The starting design is a 112-residue nanobody directed at a DUF4864 domain-containing protein from Alphaproteobacteria.

Target: MPSPRSLFLLFVLVFGQALPAAAQDNAPKADKSGIVKVIQGQLAAFQADRAADAFSYASPGIQAMFGTPDRFMEMVRGGYMPVYRPREVQFLDLVVEGGRLAQRVLLVGPDGLPVVAWYFMEKQADGAWRIDGVELRGSEDRTT

Starting binder: EVQLVESGGGLVQAGGSLRLSCVASGINSSLKFMAWYRQPPGNERDWVATIIGRFTNYADSVKGRFTVSRDNAKNTLYLQMNSLEPEDTATYYCWDNLKKIWGQGTLVTVSS

This is the structural model for those sequences.
């Protein structure tokens, strides 16, 4: 003799309700984790010399400026050696400069000199992050 | 705030040359990652050339005819355009990729 007291619907979580806006007040921290993964992915692709993979992390605007993964790699080897072959990588703060979101990263390249790379990030329509430019700061004039 | 002002456009005969200038003004106008774009009449804005440090890259349609360069002491970006063709007729814009700033544009008209 079955006695279904309250098992019709079970279940589920009505916790599918929208999260409160206050729970999203930490968006910069959540954005940092996703941004760091993107930058780490590109750094790993450079280390493995996977040109197409490294290129795929760049924003569409950057991709248009270089046209091909090979031209992109040429630029990185020629002007961004600490990004191409870092000996040390330390993620610093995520900041806003001039209305643009930037992840700062301490890099030490093969010459042993530290620089701070400013990774300007672009959020895509699907929510993914892409790298929309990198500025090295603290470099001496001759290392440009 | 940074501003970009292009100049040097005008009317030129096919086969001729022009040099465009883009002067950056304002605090922190370092010209580290710059580009030239052009917008032909009635068309979308197309990428022309990029300069980052000593690295340069060009659209196939202008390679060998156009040269991008920079004078950091004058905060000025240049586009030297040689062997101009009627298809080069457009408004030319400089672009600061790191600051996301366009210049106002300078019109180049190449007559046949």
């Amino acid at each position: 003799m079955p006695s279904p007291r309250s098992l019709f619907l079970l279940f589920v979580l009505v916790f599918g309700q929208a999260l409160p806006a206050a729970a999203q007040d930490n968006a910069p921290k959540a954005d940092k984790s996703g941004i760091v993964k993107v930058i780490q992915g590109q750094l790993a692709a450079f280390q493995a010399d996977r040109a197409a993979d490294a290129f795929s992390y760049a924003s569409p605007g950057i991709q248009a400026m270089f046209g091909t993964p090979d031209r992109f790699m040429e630029m990185v080897r020629g002007g961004y050696m600490p990004v191409y072959r870092p000996r040390e990588v330390q993620f610093l703060d995520l900041v806003v400069e001039g209305g643009r979101l930037a992840q700062r990263v301490l890099l030490v390249g093969p010459d042993g000199l530290p620089v701070v790379a400013w990774y300007f990030m672009e959020k895509q329509a699907d929510g993914a992050w892409r790298i929309d430019g990198v500025e090295l700061r603290g470099s001496e004039d001759r290392t440009t | 705030e940074v501003q970009l002002v292009e100049s040097g456009g005008g009317l030129v005969q096919a086969g001729g040359s022009l040099r465009l200038s883009c002067v950056a003004s304002g605090i922190n106008s370092s010209l580290k990652f710059m580009a030239w774009y052009r917008q032909p009449p009635g068309n979308e804005r197309d990428w022309v050339a990029t300069i980052i440090g000593r690295f340069t890259n060009y659209a196939d349609s202008v390679k060998g005819r156009f040269t991008v360069s920079r004078d950091n002491a004058k905060n000025t970006l240049y586009l030297q355009m040689n062997s101009l063709e009627p298809e080069d007729t457009a408004t030319y814009y400089c672009w600061d990729n790191l600051k996301k700033i366009w210049g106002q544009g300078t019109l180049v008209t190449v007559s046949s």

No binder here has been made or tested; all structures and binding effects are predictions. Numbering runs sequentially along each chain, not by an antibody scheme.

The binder's CDR2, with its Phe33 and Trp47, covers a largely helical, hydrophobic target patch of Ile62, Met65, Phe66, Met75 and Tyr80. CDR3 meets target strands bearing Arg100, Asp132 and Glu135. Each variant is compared with the parent sequence, the best design so far.

## Variant 1

Problem: Tryptophan stands in place of binder Phe55, which lies against target Phe66, Arg71, Glu74 and Met75, and histidine in place of Lys99, which grazes target Arg100. Which way does binding move, if at all?

Solution: Predicted binding stays about level, and the parent sequence remains. The binder shifts, tryptophan keeps all those partners but Glu74, and histidine stays peripheral. Another aromatic ring seems acceptable at 55.

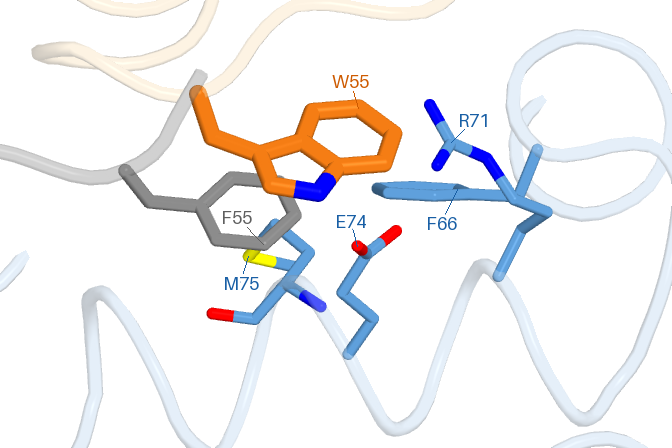
Tryptophan in place of Phe55 beside target Phe66, Arg71, Glu74 and Met75, with the old side chain gray, the new orange and the target blue. Dashes in these pictures mark polar contacts in a single prediction; the discussion ignores those that don't recur across predictions.

## Variant 2

Problem: Binder Asn97 touches target Met65 and hydrogen-bonds to Arg100 and Asp132; binder Lys100 leans on that arginine and salt-bridges that aspartate. Is aspartate in place of Asn97, with leucine in place of Lys100, beneficial?

Solution: No, it is predicted to be highly detrimental, with no reliable placement. Both changes make the loop more negative near target Asp132, so either could be responsible.

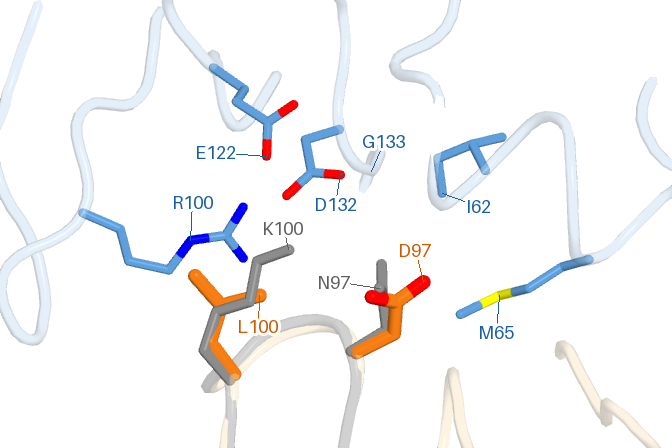
Aspartate at 97 and leucine at 100, overlaid on the parent pose near target Arg100 and Asp132.

## Variant 3

Problem: Leucine in place of Phe55 alters the contact with the target helices, and aspartate in place of Lys100 reverses the charge facing target Asp132. Harmful or helpful?

Solution: Very harmful in the model, which finds no convincing pose. Ring loss and charge repulsion are both plausible causes.

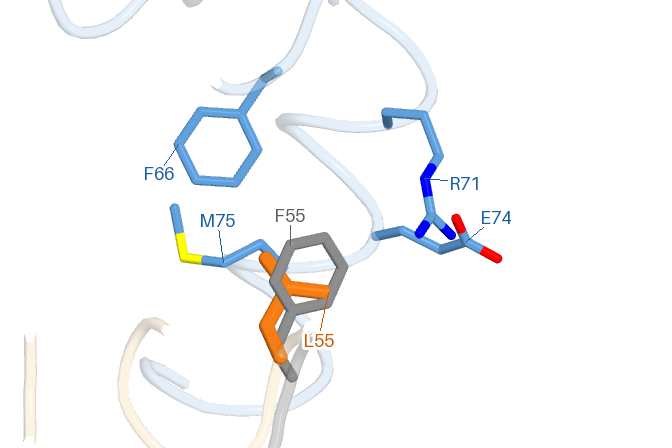
Leucine at 55, overlaid on the parent pose near target Phe66, Arg71 and Met75.

## Variant 4

Problem: Does leucine in place of Phe55 alone, facing target Phe66, Arg71, Glu74 and Met75, improve or worsen binding?

Solution: It greatly worsens predicted binding, leaving the pose uncertain. Hydrophobicity is apparently insufficient: this surface seems to need the broad, flat face that phenylalanine and tryptophan share.

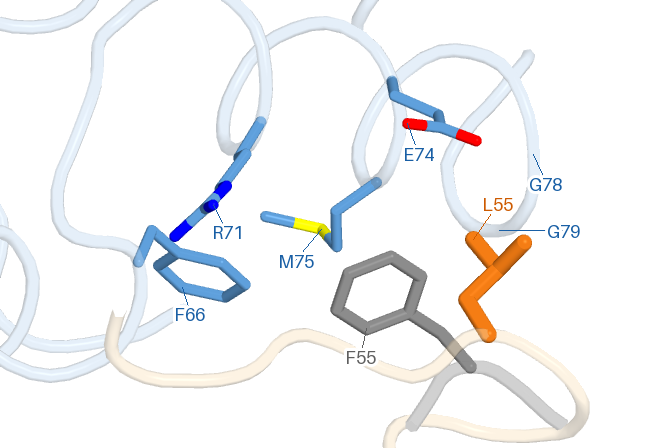
Leucine at 55 beside target Phe66, Arg71, Glu74 and Met75.

## Variant 5

Problem: Binder Ile52 in CDR2 nestles against target Phe66, Met75 and Tyr80. Weaker or stronger: the binder with threonine in its place?

Solution: Weaker, by prediction. Threonine keeps Met75 and hydrogen-bonds to Tyr80 but loses Phe66, while binder Asn97 loses its hydrogen bonds. A hydroxyl probably repays its burial poorly in this greasy patch.

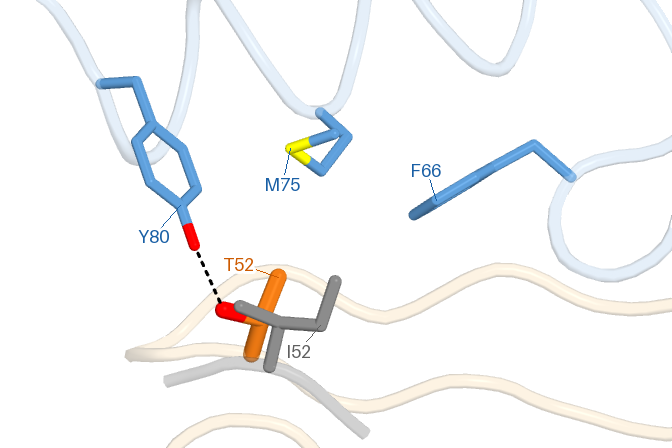
Threonine in place of Ile52 beside target Phe66, Met75 and Tyr80.

## Variant 6

Problem: Binder Asn57 hydrogen-bonds to target Arg71 and the backbone of Met65 and Phe66. With glutamate in its place, and isoleucine in place of helix-facing Phe55, which way does binding move?

Solution: Sharply downward in the prediction, with no dependable pose. Ring loss may suffice, though glutamate also cannot donate hydrogen bonds as asparagine does.

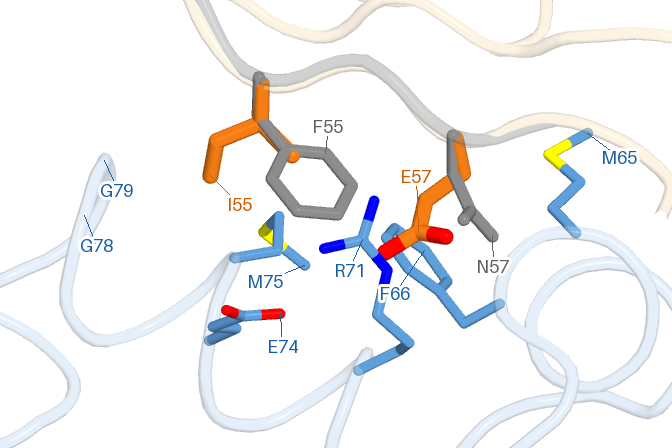
Glutamate at 57 and isoleucine at 55, overlaid on the parent pose near target Met65, Phe66 and Arg71.

## Variant 7

Problem: Binder Thr50 in CDR2 scarcely reaches target Met65. Can leucine in its place be regarded as beneficial?

Solution: Yes, it is predicted to be beneficial. Leucine rests on target Met65 and Phe66, probably filling space beside the hydrophobic patch, although binder Asn97 loses touch with Met65. Leu50 joins the parent sequence.

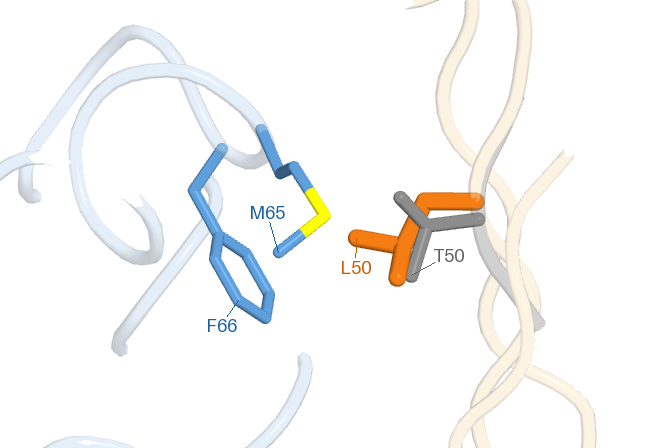
Leucine in place of Thr50 beside target Met65 and Phe66.

## Variant 8

Problem: Valine stands in place of Ile52, which contacts target Phe66, Met75 and Tyr80, and lysine in place of Gly53, which has no steady partner. Is the pair harmful or helpful?

Solution: Helpful, as modelled. Valine retains Met75 and Tyr80, lysine hydrogen-bonds to the target's Gly79 backbone, and binder Phe33 picks up contact with Phe66. The pair may add a polar anchor while keeping 52 nonpolar. Neither change is isolated, and both carry forward.

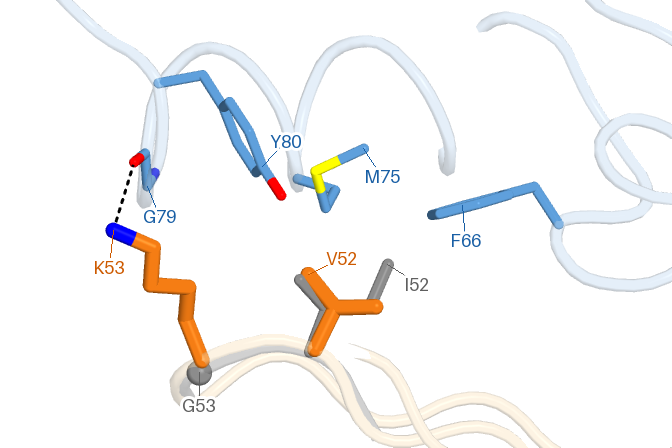
Valine at 52 and lysine at 53 beside target Phe66, Met75, Gly79 and Tyr80.

## Variant 9

Problem: Binder Leu50 and Phe55 both touch target Phe66. Does phenylalanine in place of Leu50, with leucine in place of Phe55, improve or worsen binding?

Solution: It worsens predicted binding severely, and no clear pose emerges. A ring at 50 apparently cannot make up for the one removed from 55.

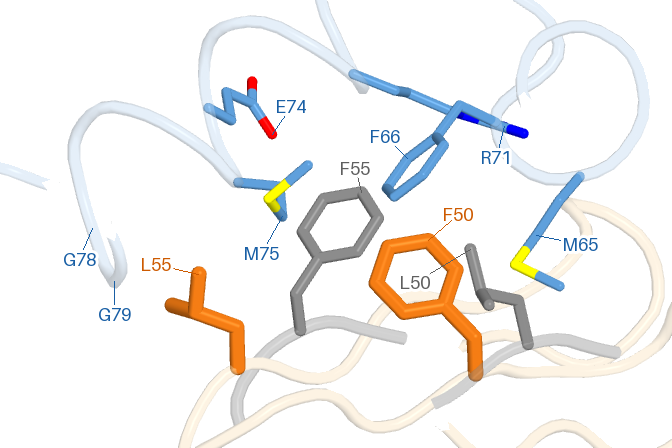
Phenylalanine at 50 and leucine at 55 near target Met65, Phe66 and Met75.

## Variant 10

Problem: Weaker or stronger: the binder with arginine in place of Lys100, the partner of target Asp132, and leucine in place of Phe55 on the helical patch?

Solution: Far weaker in the model, without a trustworthy placement. Arginine preserves the charge, and leucine at 55 could explain the result alone, so arginine's effect stays unknown.

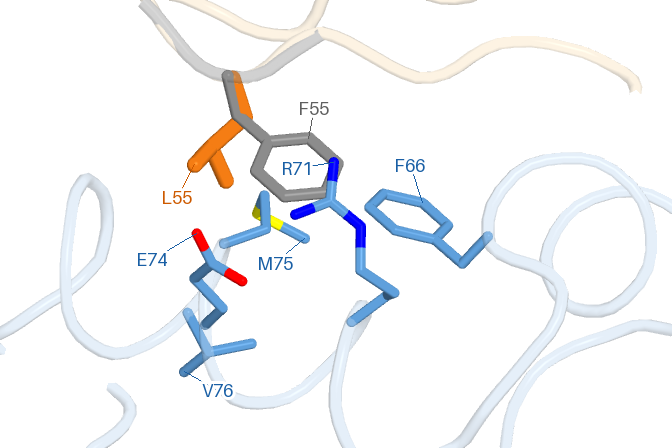
Leucine at 55, overlaid on the parent pose near target Phe66, Glu74 and Met75.

## Variant 11

Problem: Tryptophan stands in place of Asn57, which hydrogen-bonds to target Met65, Phe66 and Arg71, and valine in place of Asn97, which bonds to target Arg100 and Asp132. In which direction does binding go?

Solution: Downward: predicted binding deteriorates greatly. Tryptophan lies against target Phe66, Arg71 and Glu74, and valine against Met65, but those hydrogen bonds vanish. The binder shifts, and its Phe33 and Phe55 lose partners. Added nonpolar surface seems a poor exchange for bonds that position the loops.

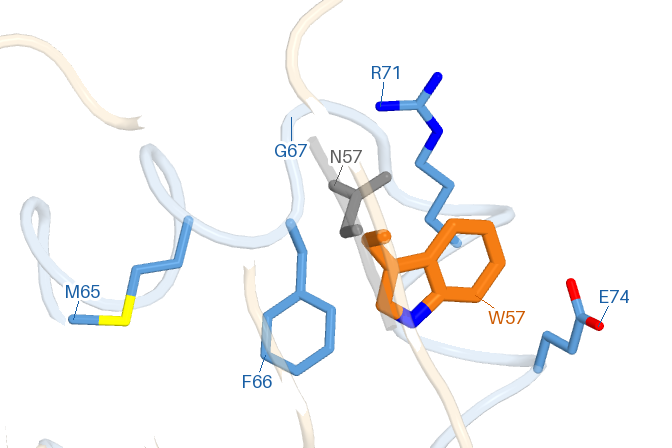
Tryptophan in place of Asn57 near target Phe66, Arg71 and Glu74.

## Variant 12

Problem: Binder Leu50 covers target Met65 and Phe66, while Lys100 pairs with target Asp132. Is methionine in place of Leu50, with leucine in place of Lys100, beneficial?

Solution: No, the computed effect is strongly detrimental, and the pose is unresolved. The missing salt bridge is a likely cause, though methionine may contribute.

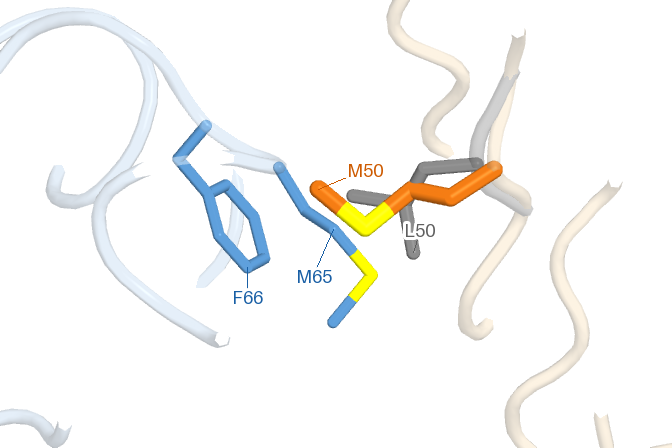
Methionine at 50, overlaid on the parent pose beside target Met65 and Phe66.

## Variant 13

Problem: In CDR3, histidine stands in place of Asn97, which hydrogen-bonds to target Arg100 and Asp132, and arginine in place of Lys99, which only brushes Arg100. Harmful or helpful to the complex?

Solution: Helpful, by prediction. Histidine preserves those bonds, adds one to the Asp132 side chain, and fits against target Ile62, Met65 and Asp132. Arginine salt-bridges target Glu135, despite nearby Arg137. Fuller packing, charge pairing or both may account for the gain. Both changes enter the parent sequence.

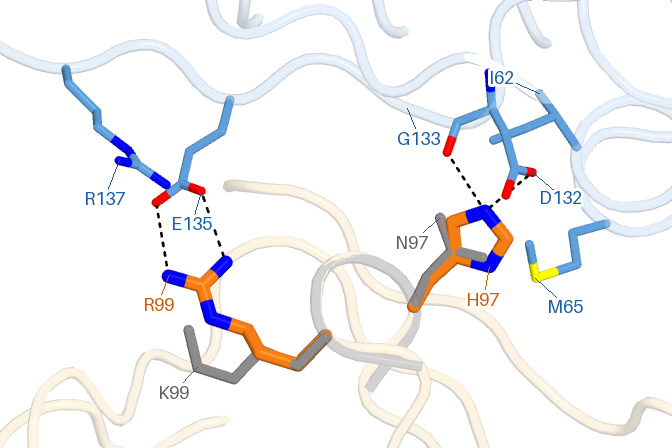
Histidine at 97 and arginine at 99 near target Ile62, Met65, Asp132 and Glu135.

## Variant 14

Problem: Binder Lys100 pairs with target Asp132 but also lies against the like-charged Arg100. Does glutamine in its place improve or worsen binding?

Solution: It worsens modelled binding greatly. Glutamine still touches Arg100, but the salt bridge disappears, the pose shifts, and binder Leu98 leaves target Gly133. Attraction to Asp132 appears to outweigh repulsion from Arg100.

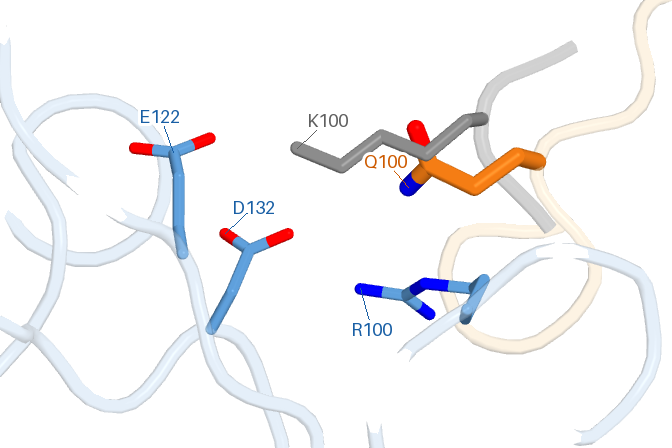
Glutamine in place of Lys100 near target Arg100, Glu122 and Asp132.

## Variant 15

Problem: Asparagine stands in place of Lys53, which bonds to the target's Gly79 backbone, and isoleucine in place of Phe55, which spans target Phe66, Arg71, Glu74 and Met75. Weaker or stronger?

Solution: Much weaker, as computed. Asparagine merely skims Gly79 and Tyr80, and isoleucine retains only Met75. A new bond from binder Arg54 to the target's Gly78 backbone apparently cannot offset these losses.

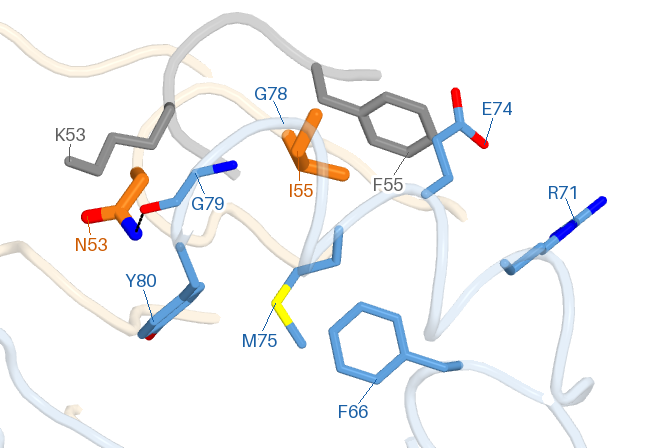
Asparagine at 53 and isoleucine at 55 near target Met75, Gly79 and Tyr80.

## Variant 16

Problem: Binder Leu50 sits against target Met65 and Phe66. With phenylalanine in its place, which way does binding move?

Solution: Downward: predicted binding deteriorates. The ring reaches the same partners, but binder Phe55 loses target Phe66 and Arg71, and binder Asn57 loses its bond to Phe66. Despite new contacts at target Gly78 and Tyr80, the extra bulk probably displaces these neighbours.

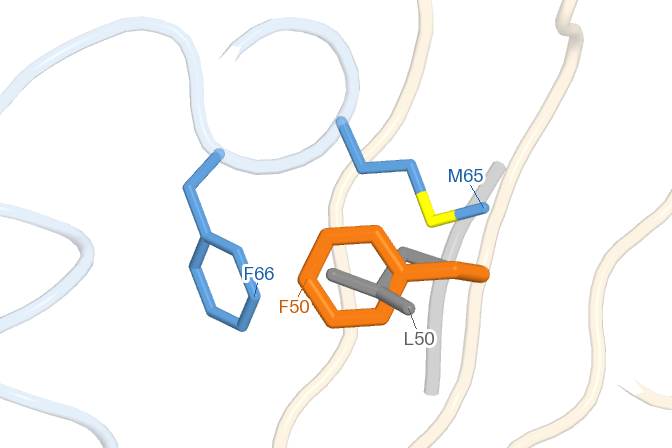
Phenylalanine in place of Leu50 beside target Met65 and Phe66.

## The resulting design

The best design is variant 13, carrying Leu50, Val52, Lys53, His97 and Arg99. It is predicted to bind far better than the start, with a confidently modelled interface.

Final binder: EVQLVESGGGLVQAGGSLRLSCVASGINSSLKFMAWYRQPPGNERDWVALIVKRFTNYADSVKGRFTVSRDNAKNTLYLQMNSLEPEDTATYYCWDHLRKIWGQGTLVTVSS

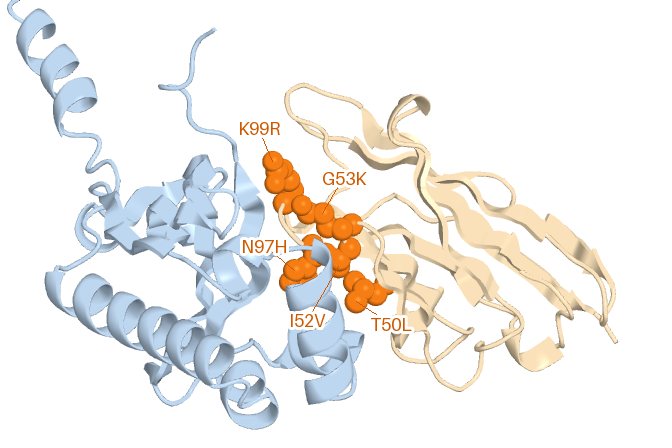
The final complex, with the target pale blue, the binder pale orange and side chains that differ from the start as orange spheres.

On the target's helical patch, the predictions favor an aromatic ring at binder position 55, a medium aliphatic side chain such as leucine at 50, and a nonpolar one at 52, where valine works alongside Lys53. Binder Asn57 supplies hydrogen bonds, while Phe33 and Trp47, never varied, add packing.

Along the target strands, they favor binder Lys100 opposite Asp132, together with the His97 and Arg99 pair, which engages target Asp132 and Glu135. Binder Lys32 and Leu98, also unvaried, contact Glu135 too.

They disfavor leucine at 55 and probably isoleucine, threonine at 52, phenylalanine at 50, removing the positive charge at 100, and trading the hydrogen bonds at both 57 and 97 for hydrophobic bulk.